Target, UPF0434 protein KJ682_01630: MLDPKLLEILACPACRQPVTPDEAHAWLYCRKCAVRYRVEDGIPIMLVEEAEKWDPAREQAGPGTQDREQG

Starting antibody, numbered sequentially along each chain: VH: QVQLVQSGAEVKKPGSSVKVSCKASGGNFEIYIIGWVRQAPGQGLEWVGSVLALIGRPNYARKFQGRVTITADKSSNIAYMELTSLRFEDTAVYYCARIYDPGFIVRGPTEEDYMDVWGQGTTVTVSS VL: QSALTQPPSASGSPGQSVTISCTGTYNDDVNLNYVSWYQQHAGKVPKLMIFEGSKRPSGVPDRFSGSKSGNTASLTVSGLQAEDEADYYCSSPKRFFSPIVFGGGTKLTVL

A model of the two together, with the target as the first chain:
């Protein structure tokens, strides 16, 4: 889990807006840029060329979804 | 105003250890990455390692792995570099610096993100 | 052996432009998108002149410019002045909180 003080101060490297972790602190999301940055060994990989595209419109289906069973 | 002030010069024998301190004043030490860079007489700059003060996590150049320990004390705003099993080749000026890291962008005033600050250097001489 | 190669020296006359190269190998230890350039006068501490390949910190004159082409980063000093005589080092991390690699340095002489 990332240190809460670190989470308060981190900014997206592209737009400098706040980033938001998922429940597992495996990813940090930038809503403005529609990207996410992975966390490896407790270290955020906050480099623009390492960003993965992420669709904010499907945010409930992204981190921490509870609707996984269909059967 | 951020300033870094280092401990004084050291003369050491081969096989011993040295611990250099780097005290920060001004600014917000806990969000810094404090790097250590050395320069042997007449030589270029060489990276030793760094520590992210907030979490105390170091990163070491492979050459120094196993001989160097870099730490940060957030309560006193002091970073330390300890180098063990000293050799004649470790004779150098050792600098601490607040290091720009492209993946560590913080909220707030951007001028501190992109300005380096260097300590005055600590001369370590290894001689018998 | 450094993963960043610089020429050992460079020179120019006052008013001219000089370009110092910093060539990476294709190993994993460097990222040329994040090259920094440091100036060091004799007996002084280094000073950051360029970061992220081409950005200048506040207070660095715009006659210092950085660029990248392929596997080579470059520092260009235009309008060369006597005080530009110094050693210049390129550096690069691989990624966040990674070991920093320095080039071997280039001694710039103003003729």
């Amino acid at each position: 889990m990332l240190d809460p003080k670190l989470l308060e101060i981190l900014a997206c490297p592209a737009c400098r807006q706040p980033v938001t972790p998922d429940e597992a602190h495996a990813w940090l999301y930038c809503r403005k840029c529609a990207v996410r940055y992975r966390v490896e060994d407790g270290i955020p990989i906050m480099l623009v060329e390492e960003a993965e595209k992420w669709d904010p419109a499907r945010e409930q289906a992204g981190p921490g979804t509870q609707d996984r069973e269909q059967g | 105003q951020v300033q870094l002030v280092q401990s004084g010069a050291e003369v050491k024998k081969p096989g011993s250890s040295v611990k250099v301190s780097c005290k920060a004043s001004g600014g917000n030490f806990e969000i810094y990455i404090i790097g250590w860079v050395r320069q042997a007489p007449g030589q270029g700059l060489e990276w030793v390692g760094s520590v992210l003060a907030l979490i105390g996590r170091p990163n070491y150049a492979r050459k120094f792995q196993g001989r160097v320990t870099i730490t940060a004390d957030k309560s006193s705003n002091i970073a330390y570099m300890e180098l063990t099993s000293l050799r004649f080749e470790d004779t150098a000026v050792y600098y601490c610096a607040r290091i720009y890291d492209p993946g560590f962008i913080v909220r707030g005033p951007t001028e501190e993100d992109y300005m380096d600050v260097w300590g005055q250097g600590t001369t370590v001489t290894v001689s018998s | 052996q450094s993963a960043l190669t610089q020429p050992p020296s460079a020179s120019g006359s006052p008013g001219q432009s000089v370009t110092i190269s910093c060539t990476g190998t294709y190993n994993d230890d460097v990222n040329l998108n994040y090259v920094s350039w440091y100036q060091q006068h004799a007996g002084k501490v280094p000073k950051l002149m360029i970061f992220e390949g081409s950005k200048r910190p506040s207070g660095v004159p715009d006659r210092f410019s950085g660029s990248k082409s392929g596997n080579t980063a470059s520092l260009t000093v235009s309008g060369l002045q006597a005080e530009d005589e110094a050693d210049y080092y390129c550096s690069s991390p691989k990624r966040f909180f990674s070991p920093i690699v320095f080039g071997g340095g280039t001694k710039l002489t103003v003729l």

All structures and binding outcomes here are computed predictions, and none has been measured.

## Mutant 1

VH Phe104, in CDR-H3, packs against target Leu6 and Leu10. If we change Phe104 to Tyr, do we lose affinity?

Result: No, we gain predicted affinity, and this becomes the current lead. The ring now rests on target Ile9 and Leu10. It may sit better on this hydrophobic patch, though no hydrogen bond explains the hydroxyl's benefit.

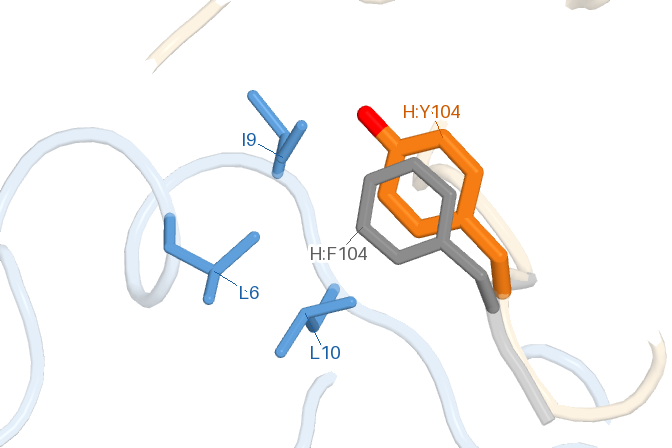
VH Phe104 to Tyr beside target Leu6, Ile9 and Leu10, with the old side chain gray, the new one orange and target residues blue. The close-ups each come from a single predicted structure, whose polar contacts are dashed; the description keeps to bonds found in a majority of the models.

## Mutant 2

VH Glu30 has no steady contact, Gly103 grazes target Met46 and Leu47, and Tyr104 covers target Ile9 and Leu10. Does changing Glu30 to Asp, Gly103 to Phe and Tyr104 to Phe favour binding?

Result: It disfavours predicted binding. VH Phe103 reaches target Leu47, Phe104 returns to target Leu6 and Leu10, and Asp30 stays free. Undoing the earlier gain probably contributes.

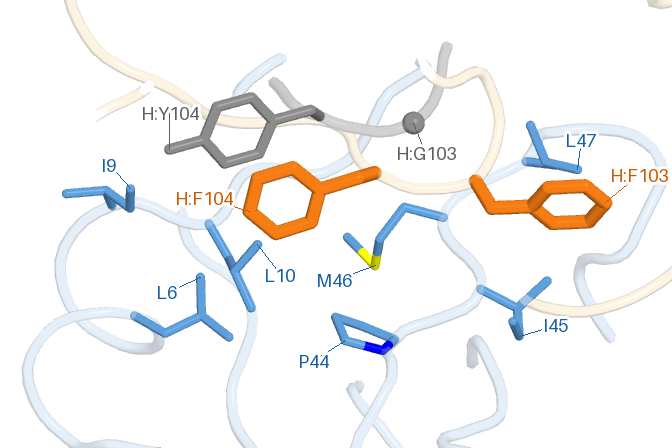
VH Tyr104 to Phe and Gly103 to Phe, with target Leu6, Leu10 and Leu47.

## Mutant 3

VH Arg107 hydrogen-bonds to the target backbone from Leu7 to Leu10 and packs on Glu8, Ile9, Ala11 and Pro18. VH Leu52 brushes target Leu6, and VL Lys94 target Leu47. Assume VH Leu52 to Ala, VH Arg107 to Gly and VL Lys94 to Leu. Is binding predicted to drop?

Result: Yes, sharply, and no reliable bound arrangement emerges. Stripping the well-connected side chain from VH 107 is the likeliest cause.

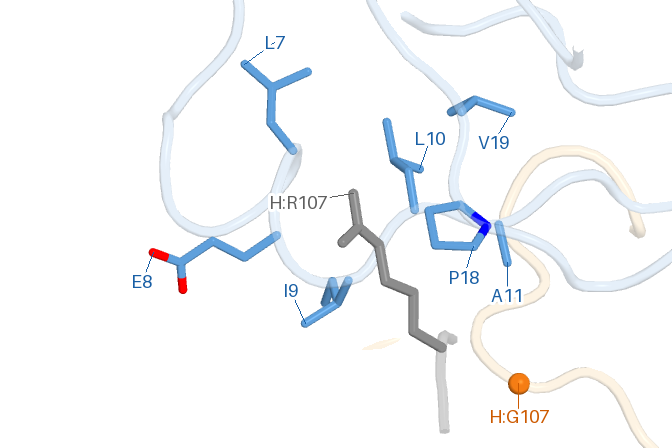
VH Arg107 to Gly, with target Leu7 to Ala11 and Pro18.

## Mutant 4

VH Gly103 skims target Met46 and Leu47, Tyr104 lies on target Ile9 and Leu10, and Glu111 has no steady partner. Where does changing Gly103 to Leu, Tyr104 to Phe and Glu111 to Asp land relative to the current lead?

Result: Below it in predicted binding. VH Leu103 meets target Leu47, Phe104 shifts toward target Leu6, and Asp111 stays unengaged. Again, filling position 103 fails to offset the other replacements.

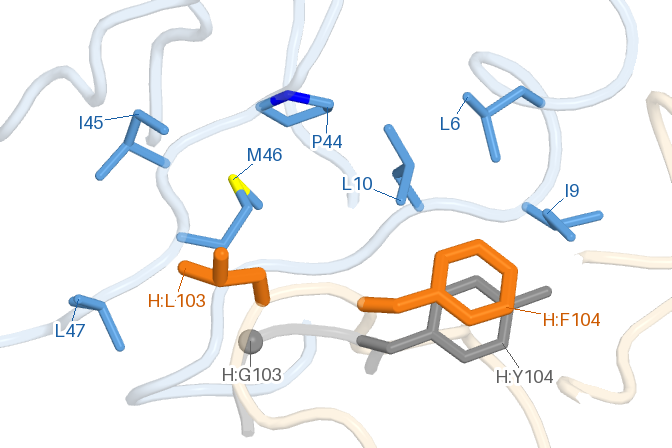
VH Tyr104 to Phe and Gly103 to Leu, with target Leu6, Leu10 and Leu47.

## Mutant 5

VH Arg57 hydrogen-bonds to target Asp41's backbone and touches Ile43. VL Tyr34 packs on target Leu47 and Glu49, hydrogen-bonding to the latter. VH Leu52 and Gly103 make only glancing contact. Do we lose affinity with VH Leu52 to Phe, Arg57 to Ser and Gly103 to Arg, plus VL Tyr34 to Leu?

Result: Yes, predicted affinity falls. The placement is uncertain, but serine's short reach and leucine's missing hydroxyl could cost two hydrogen bonds.

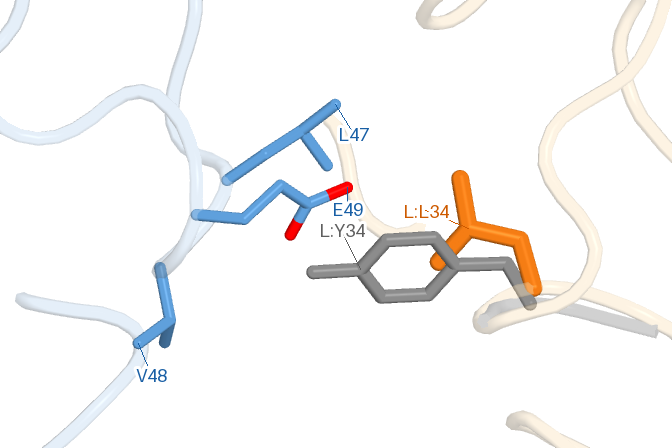
VL Tyr34 to Leu, overlaid on the earlier pose, with target Leu47 and Glu49.

## Mutant 6

VH Arg107 grips the target backbone around Glu8, VH Tyr114 has no steady contact, and VL Phe96 sits on target Ile43 and Pro44. Do VH Arg107 to Ile, VH Tyr114 to Glu and VL Phe96 to Met favour binding?

Result: They favour predicted binding, and all three enter the current lead. VH Ile107 keeps the backbone hydrogen bond to target Ile9 and packs on Ile9, Leu10, Ala11 and Pro18. VL Met96 touches target Pro44 and Met46, while VH Glu114 has no steady partner. Hydrophobic packing may compensate for arginine's lost hydrogen bonds, but no single replacement earns the credit.

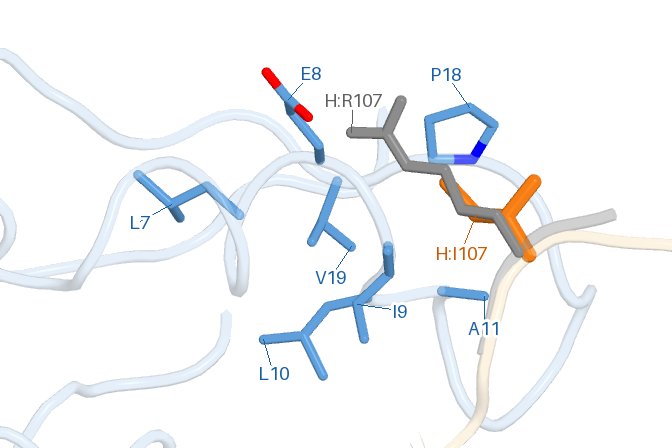
VH Arg107 to Ile, with target Ile9, Leu10, Ala11 and Pro18.

## Mutant 7

VH Tyr104 and Ile107 share target Ile9 and Leu10, VH Ile105 packs on target Ala11, Pro13 and Arg16, and VL Met96 on target Pro44 and Met46. Assume VH Tyr104 to Phe, Ile105 to Leu and Ile107 to Arg, plus VL Met96 to Phe. Is binding predicted to drop?

Result: Yes, steeply. VH Leu105 keeps its backbone bond to target Ala11 but stops packing there, and the three restored residues largely resume their old contacts. The reversions and leucine's different branching may both matter.

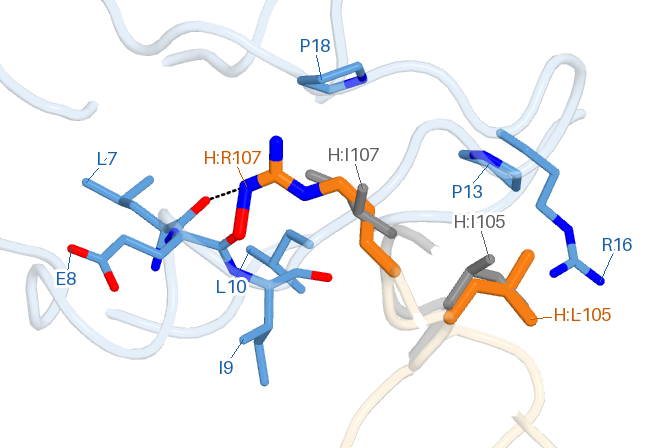
VH Ile107 to Arg and Ile105 to Leu, with target Glu8, Ile9, Pro13 and Arg16.

## Mutant 8

VH Ile55 touches target Asp3. The backbones of VH Ile105 and Val106 hydrogen-bond to target Ala11 and Arg16, respectively. Where does changing Ile55 to Asn, Ile105 to Met and Val106 to Trp land?

Result: Far below the current lead in predicted binding. Both hydrogen bonds disappear. VH Met105 retains only target Pro13, Trp106 lies on target Leu6 and Leu10, and Asn55 scarcely reaches target Asp3. The bulky indole may pull CDR-H3 out of register.

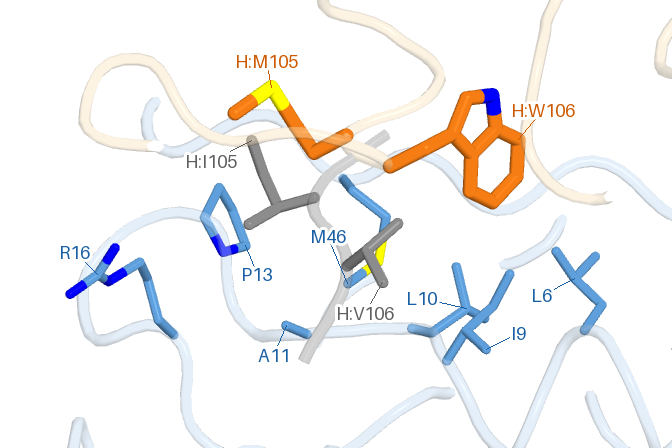
VH Ile105 to Met and Val106 to Trp, with target Leu6, Leu10, Ala11, Pro13 and Arg16.

## Mutant 9

VH Leu54 packs on target Lys5, Leu6 and Ile9, VH Pro102 grazes target Leu47, VH Ile107 pairs with target Ile9, and VL Asn31 hydrogen-bonds to target Glu49. Do we lose affinity with VH Leu54 to Trp, Pro102 to Phe and Ile107 to Trp, plus VL Asn31 to Asp?

Result: Yes, predicted affinity falls heavily, with no dependable binding geometry. Three large rings may crowd the interface, and aspartate could repel target Glu49.

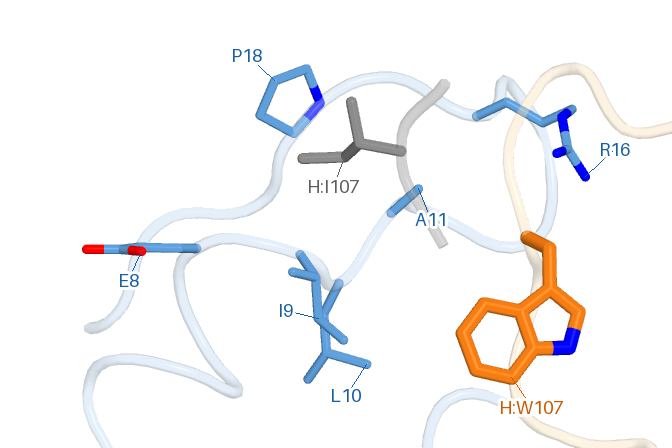
VH Ile107 to Trp, overlaid on the earlier pose, with target Ile9, Ala11 and Pro18.

## Mutant 10

VH Leu54 and Ile55 cover the target's N-terminal end, VH Ile105 packs on target Ala11, Pro13 and Arg16, and VL Asn31 bonds to target Glu49. Do VH Leu54 to Asn, Ile55 to Met and Ile105 to Tyr, plus VL Asn31 to Gly, favour binding?

Result: They disfavour predicted binding. VH Asn54 and Met55 only brush the target, VH Tyr105 keeps its backbone bond but loses packing on target Ala11, and VL Gly31 loses target Glu49. These losses probably add up.

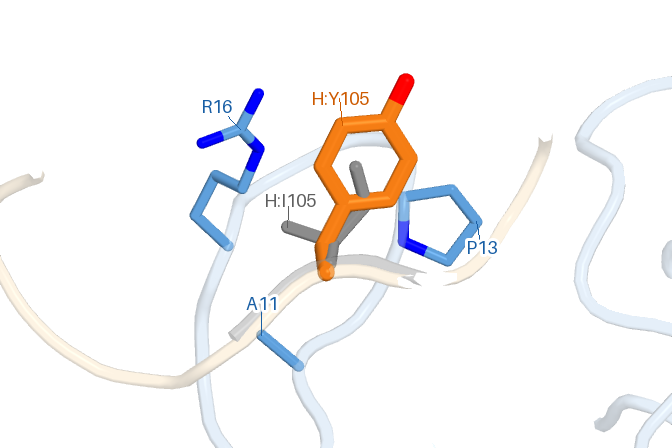
VH Ile105 to Tyr, with target Ala11, Pro13 and Arg16.

## Mutant 11

VH Val106 and Ile107 both pack on target Ile9, while VH Pro58 and Glu114 lack steady contacts. Assume Pro58 to Ala, Val106 to Ile, Ile107 to Arg and Glu114 to Ala. Is binding predicted to drop?

Result: No, it is predicted to stay about level, and the current lead stands. VH Ile106 keeps target Ile9 but loses the bond to Arg16, while VH Arg107 regains its hydrogen bonds to the target backbone. Both arginine and isoleucine therefore seem workable at 107.

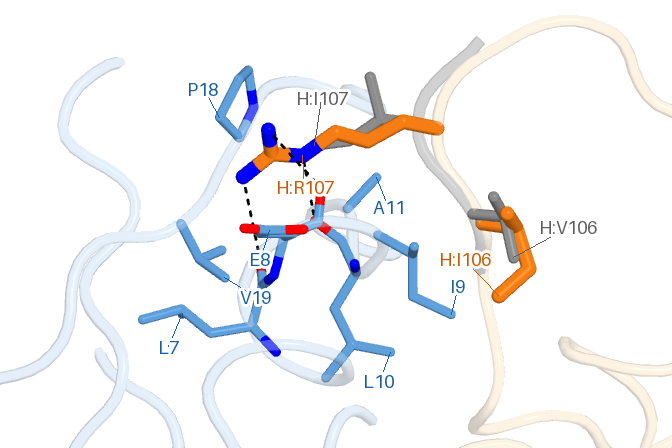
VH Ile107 to Arg and Val106 to Ile, with target Leu7 to Ala11 and Pro18.

## Mutant 12

VH Val106 packs on target Ile9, and its backbone bonds to target Arg16. Where does Val106 to Met alone land?

Result: Below the current lead in predicted binding. Methionine keeps both contacts. VH Tyr104 adds target Leu6, and VH Ile105 stops packing on target Ala11. These small shifts do not clearly explain the loss.

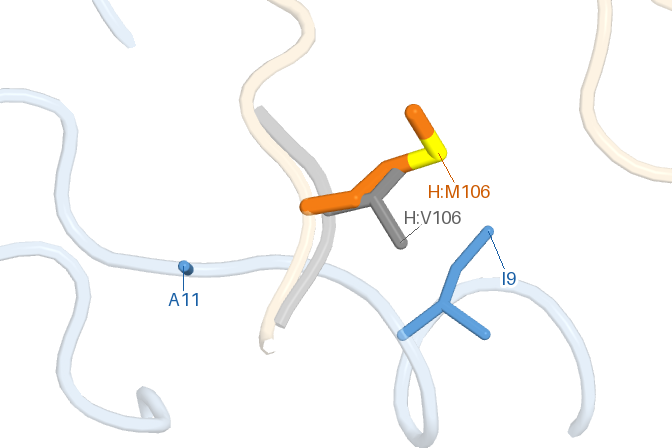
VH Val106 to Met, with target Ile9 and Ala11.

## Mutant 13

VH Leu54, in CDR-H2, rests on target Lys5, Leu6 and Ile9. If we change Leu54 to Trp, do we lose affinity?

Result: Yes, the predicted loss is large. Tryptophan gains a hydrogen bond to target Lys5's backbone but gives up Leu6, and VH Ile105 loses packing on target Ala11. The ring is probably too bulky to settle against this helix as leucine does.

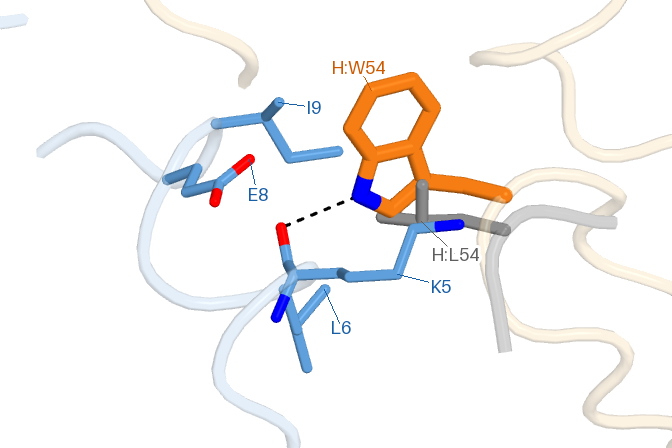
VH Leu54 to Trp, with target Lys5, Leu6 and Ile9.

## Mutant 14

VH Glu30 forms a salt bridge with target Lys5, VH Ile55 touches target Asp3, VH Arg57 target Ile43, and VL Tyr34 target Leu47 and Glu49. Do VH Glu30 to Gln, Ile55 to Asp and Arg57 to Thr, plus VL Tyr34 to Leu, favour binding?

Result: They strongly disfavour predicted binding, and the model finds no convincing placement. Removing the salt bridge while shortening two contacting side chains may cost too much at once.

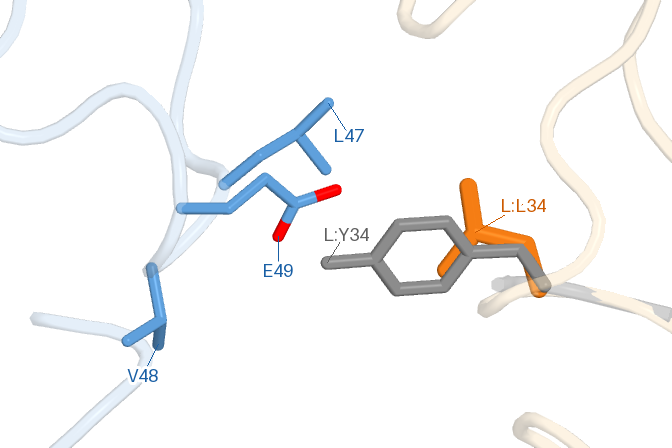
VL Tyr34 to Leu, overlaid on the earlier pose, with target Leu47 and Glu49.

## Mutant 15

VL Met96 packs on target Pro44 and Met46, while VH Gly103, VL Arg95 and VL Phe97 lightly touch the same target loop. Assume VH Gly103 to Pro, plus VL Arg95 to Trp, Met96 to Ile and Phe97 to Ile. Is binding predicted to drop?

Result: Yes, greatly, leaving no trustworthy pose. Proline may distort CDR-H3, and CDR-L3 loses a positive charge near target Glu40.

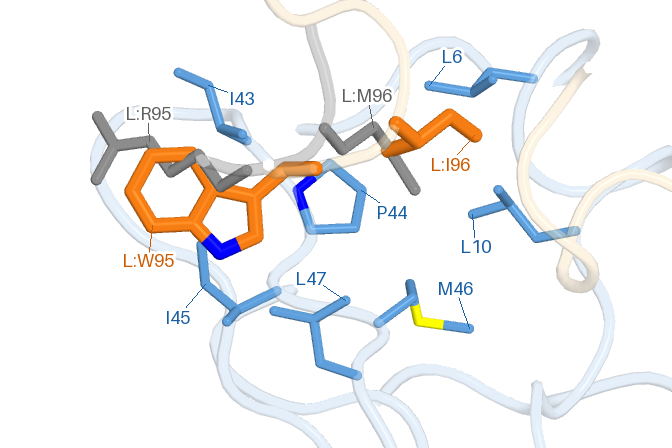
VL Met96 to Ile and Arg95 to Trp, with target Ile43 to Met46.

## Mutant 16

VH Ile107 pairs with target Ile9's backbone, VH Pro102 and Gly108 graze target Leu47 and Arg16, respectively, and VL Tyr34 holds target Leu47 and Glu49. Where does changing VH Pro102 to Asp, Ile107 to Met and Gly108 to Leu, plus VL Tyr34 to His, land?

Result: Far below the current lead in predicted binding. The antibody shifts, VH Met107 keeps only packing on target Ile9, and VH Asp102 and VL His34 lack steady contacts. Replacing both a proline and a glycine may reshape CDR-H3.

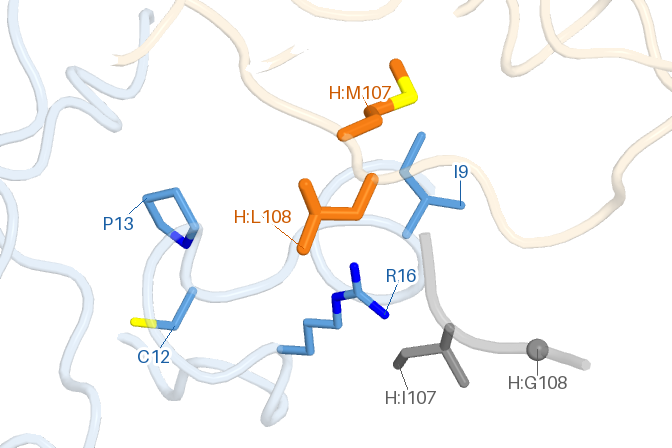
VH Ile107 to Met and Gly108 to Leu, with the old binder overlaid on the new pose, near target Ile9 and Arg16.

## Mutant 17

VH Ile55 touches target Asp3, VH Val106 target Ile9 and Arg16, and VL Tyr34 target Leu47 and Glu49. VL Pro93 has no steady contact. Do we lose affinity with VH Ile55 to Glu and Val106 to Met, plus VL Tyr34 to Asn and Pro93 to Leu?

Result: No, we gain predicted affinity, and all four join the current lead. The new residues touch little, though VH Met106 keeps the backbone bond to target Arg16. Elsewhere, VH Glu114 gains a salt bridge to target Arg16, VH Arg57 bonds to target Asp41's backbone, and VH Tyr104 adds target Leu6. The benefit may be indirect, and since Met106 alone was unfavourable, it presumably depends on the other replacements.

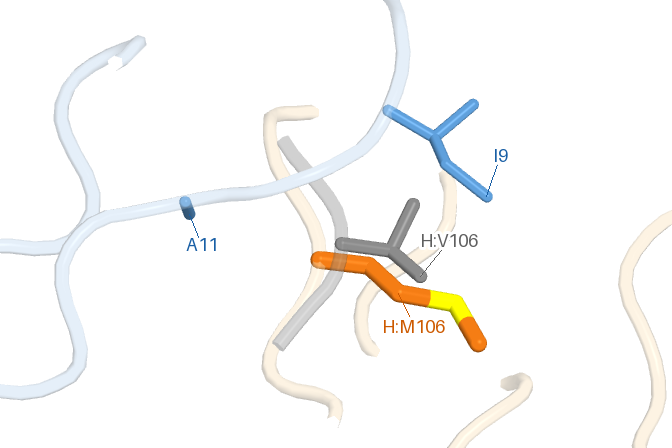
VH Val106 to Met, with target Ile9 and Ala11.

## Mutant 18

VH Tyr104 now spans target Leu6, Ile9 and Leu10. Does Tyr104 to Met favour binding?

Result: It disfavours predicted binding. Methionine retains only target Leu6, suggesting that a broad ring covers this patch better than a slender chain.

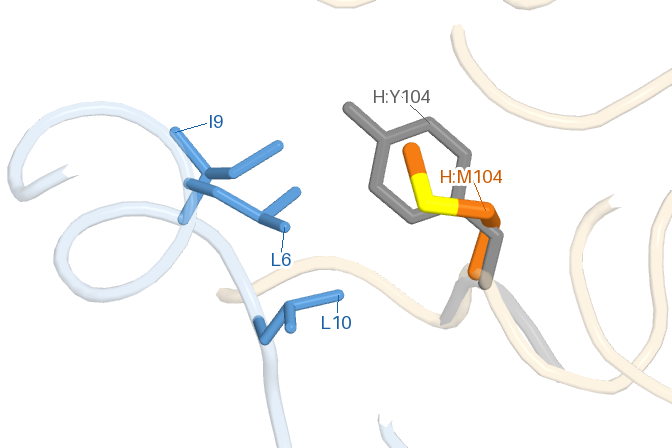
VH Tyr104 to Met, with target Leu6, Ile9 and Leu10.

## What the target wants

The best design is mutant 17: VH: QVQLVQSGAEVKKPGSSVKVSCKASGGNFEIYIIGWVRQAPGQGLEWVGSVLALEGRPNYARKFQGRVTITADKSSNIAYMELTSLRFEDTAVYYCARIYDPGYIMIGPTEEDEMDVWGQGTTVTVSS VL: QSALTQPPSASGSPGQSVTISCTGTYNDDVNLNNVSWYQQHAGKVPKLMIFEGSKRPSGVPDRFSGSKSGNTASLTVSGLQAEDEADYYCSSLKRMFSPIVFGGGTKLTVL

It carries VH Glu55, Tyr104, Met106, Ile107 and Glu114, with VL Asn34, Leu93 and Met96. Its predicted binding is far better than the starting antibody's, with moderate confidence in the interface.

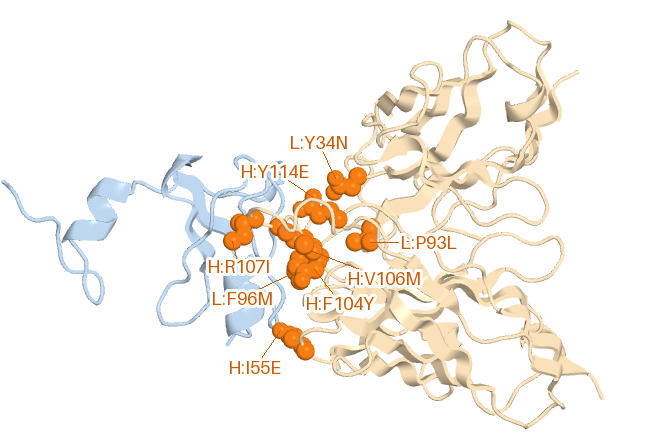
The final complex, with the target pale blue, the binder pale orange and side chains that differ from the start as orange spheres.

The predictions favour hydrophobic cover over target Leu6, Ile9 and Leu10, with tyrosine at VH 104 and leucine at VH 54 best supported by single replacements. They also favour a CDR-H3 whose backbone pairs with target Ala11 and Ile9, using isoleucine at VH 105 and isoleucine or arginine at VH 107.

Around this core, the best model places acidic VH Glu111 and Glu114 against target Arg16, and VL Arg95 against target Glu40 and Glu50. VH Arg57 and VL Asn31 hydrogen-bond to target Asp41 and Glu49, respectively, while hydrophobic VL Met96 and Phe97 cover target Ile43.

The predictions disfavour tryptophan at VH 54 and methionine at VH 104. Tryptophan at VH 106 or 107, and replacing VH Pro102, Gly103 or Gly108, also look risky, though these were tried only in combination.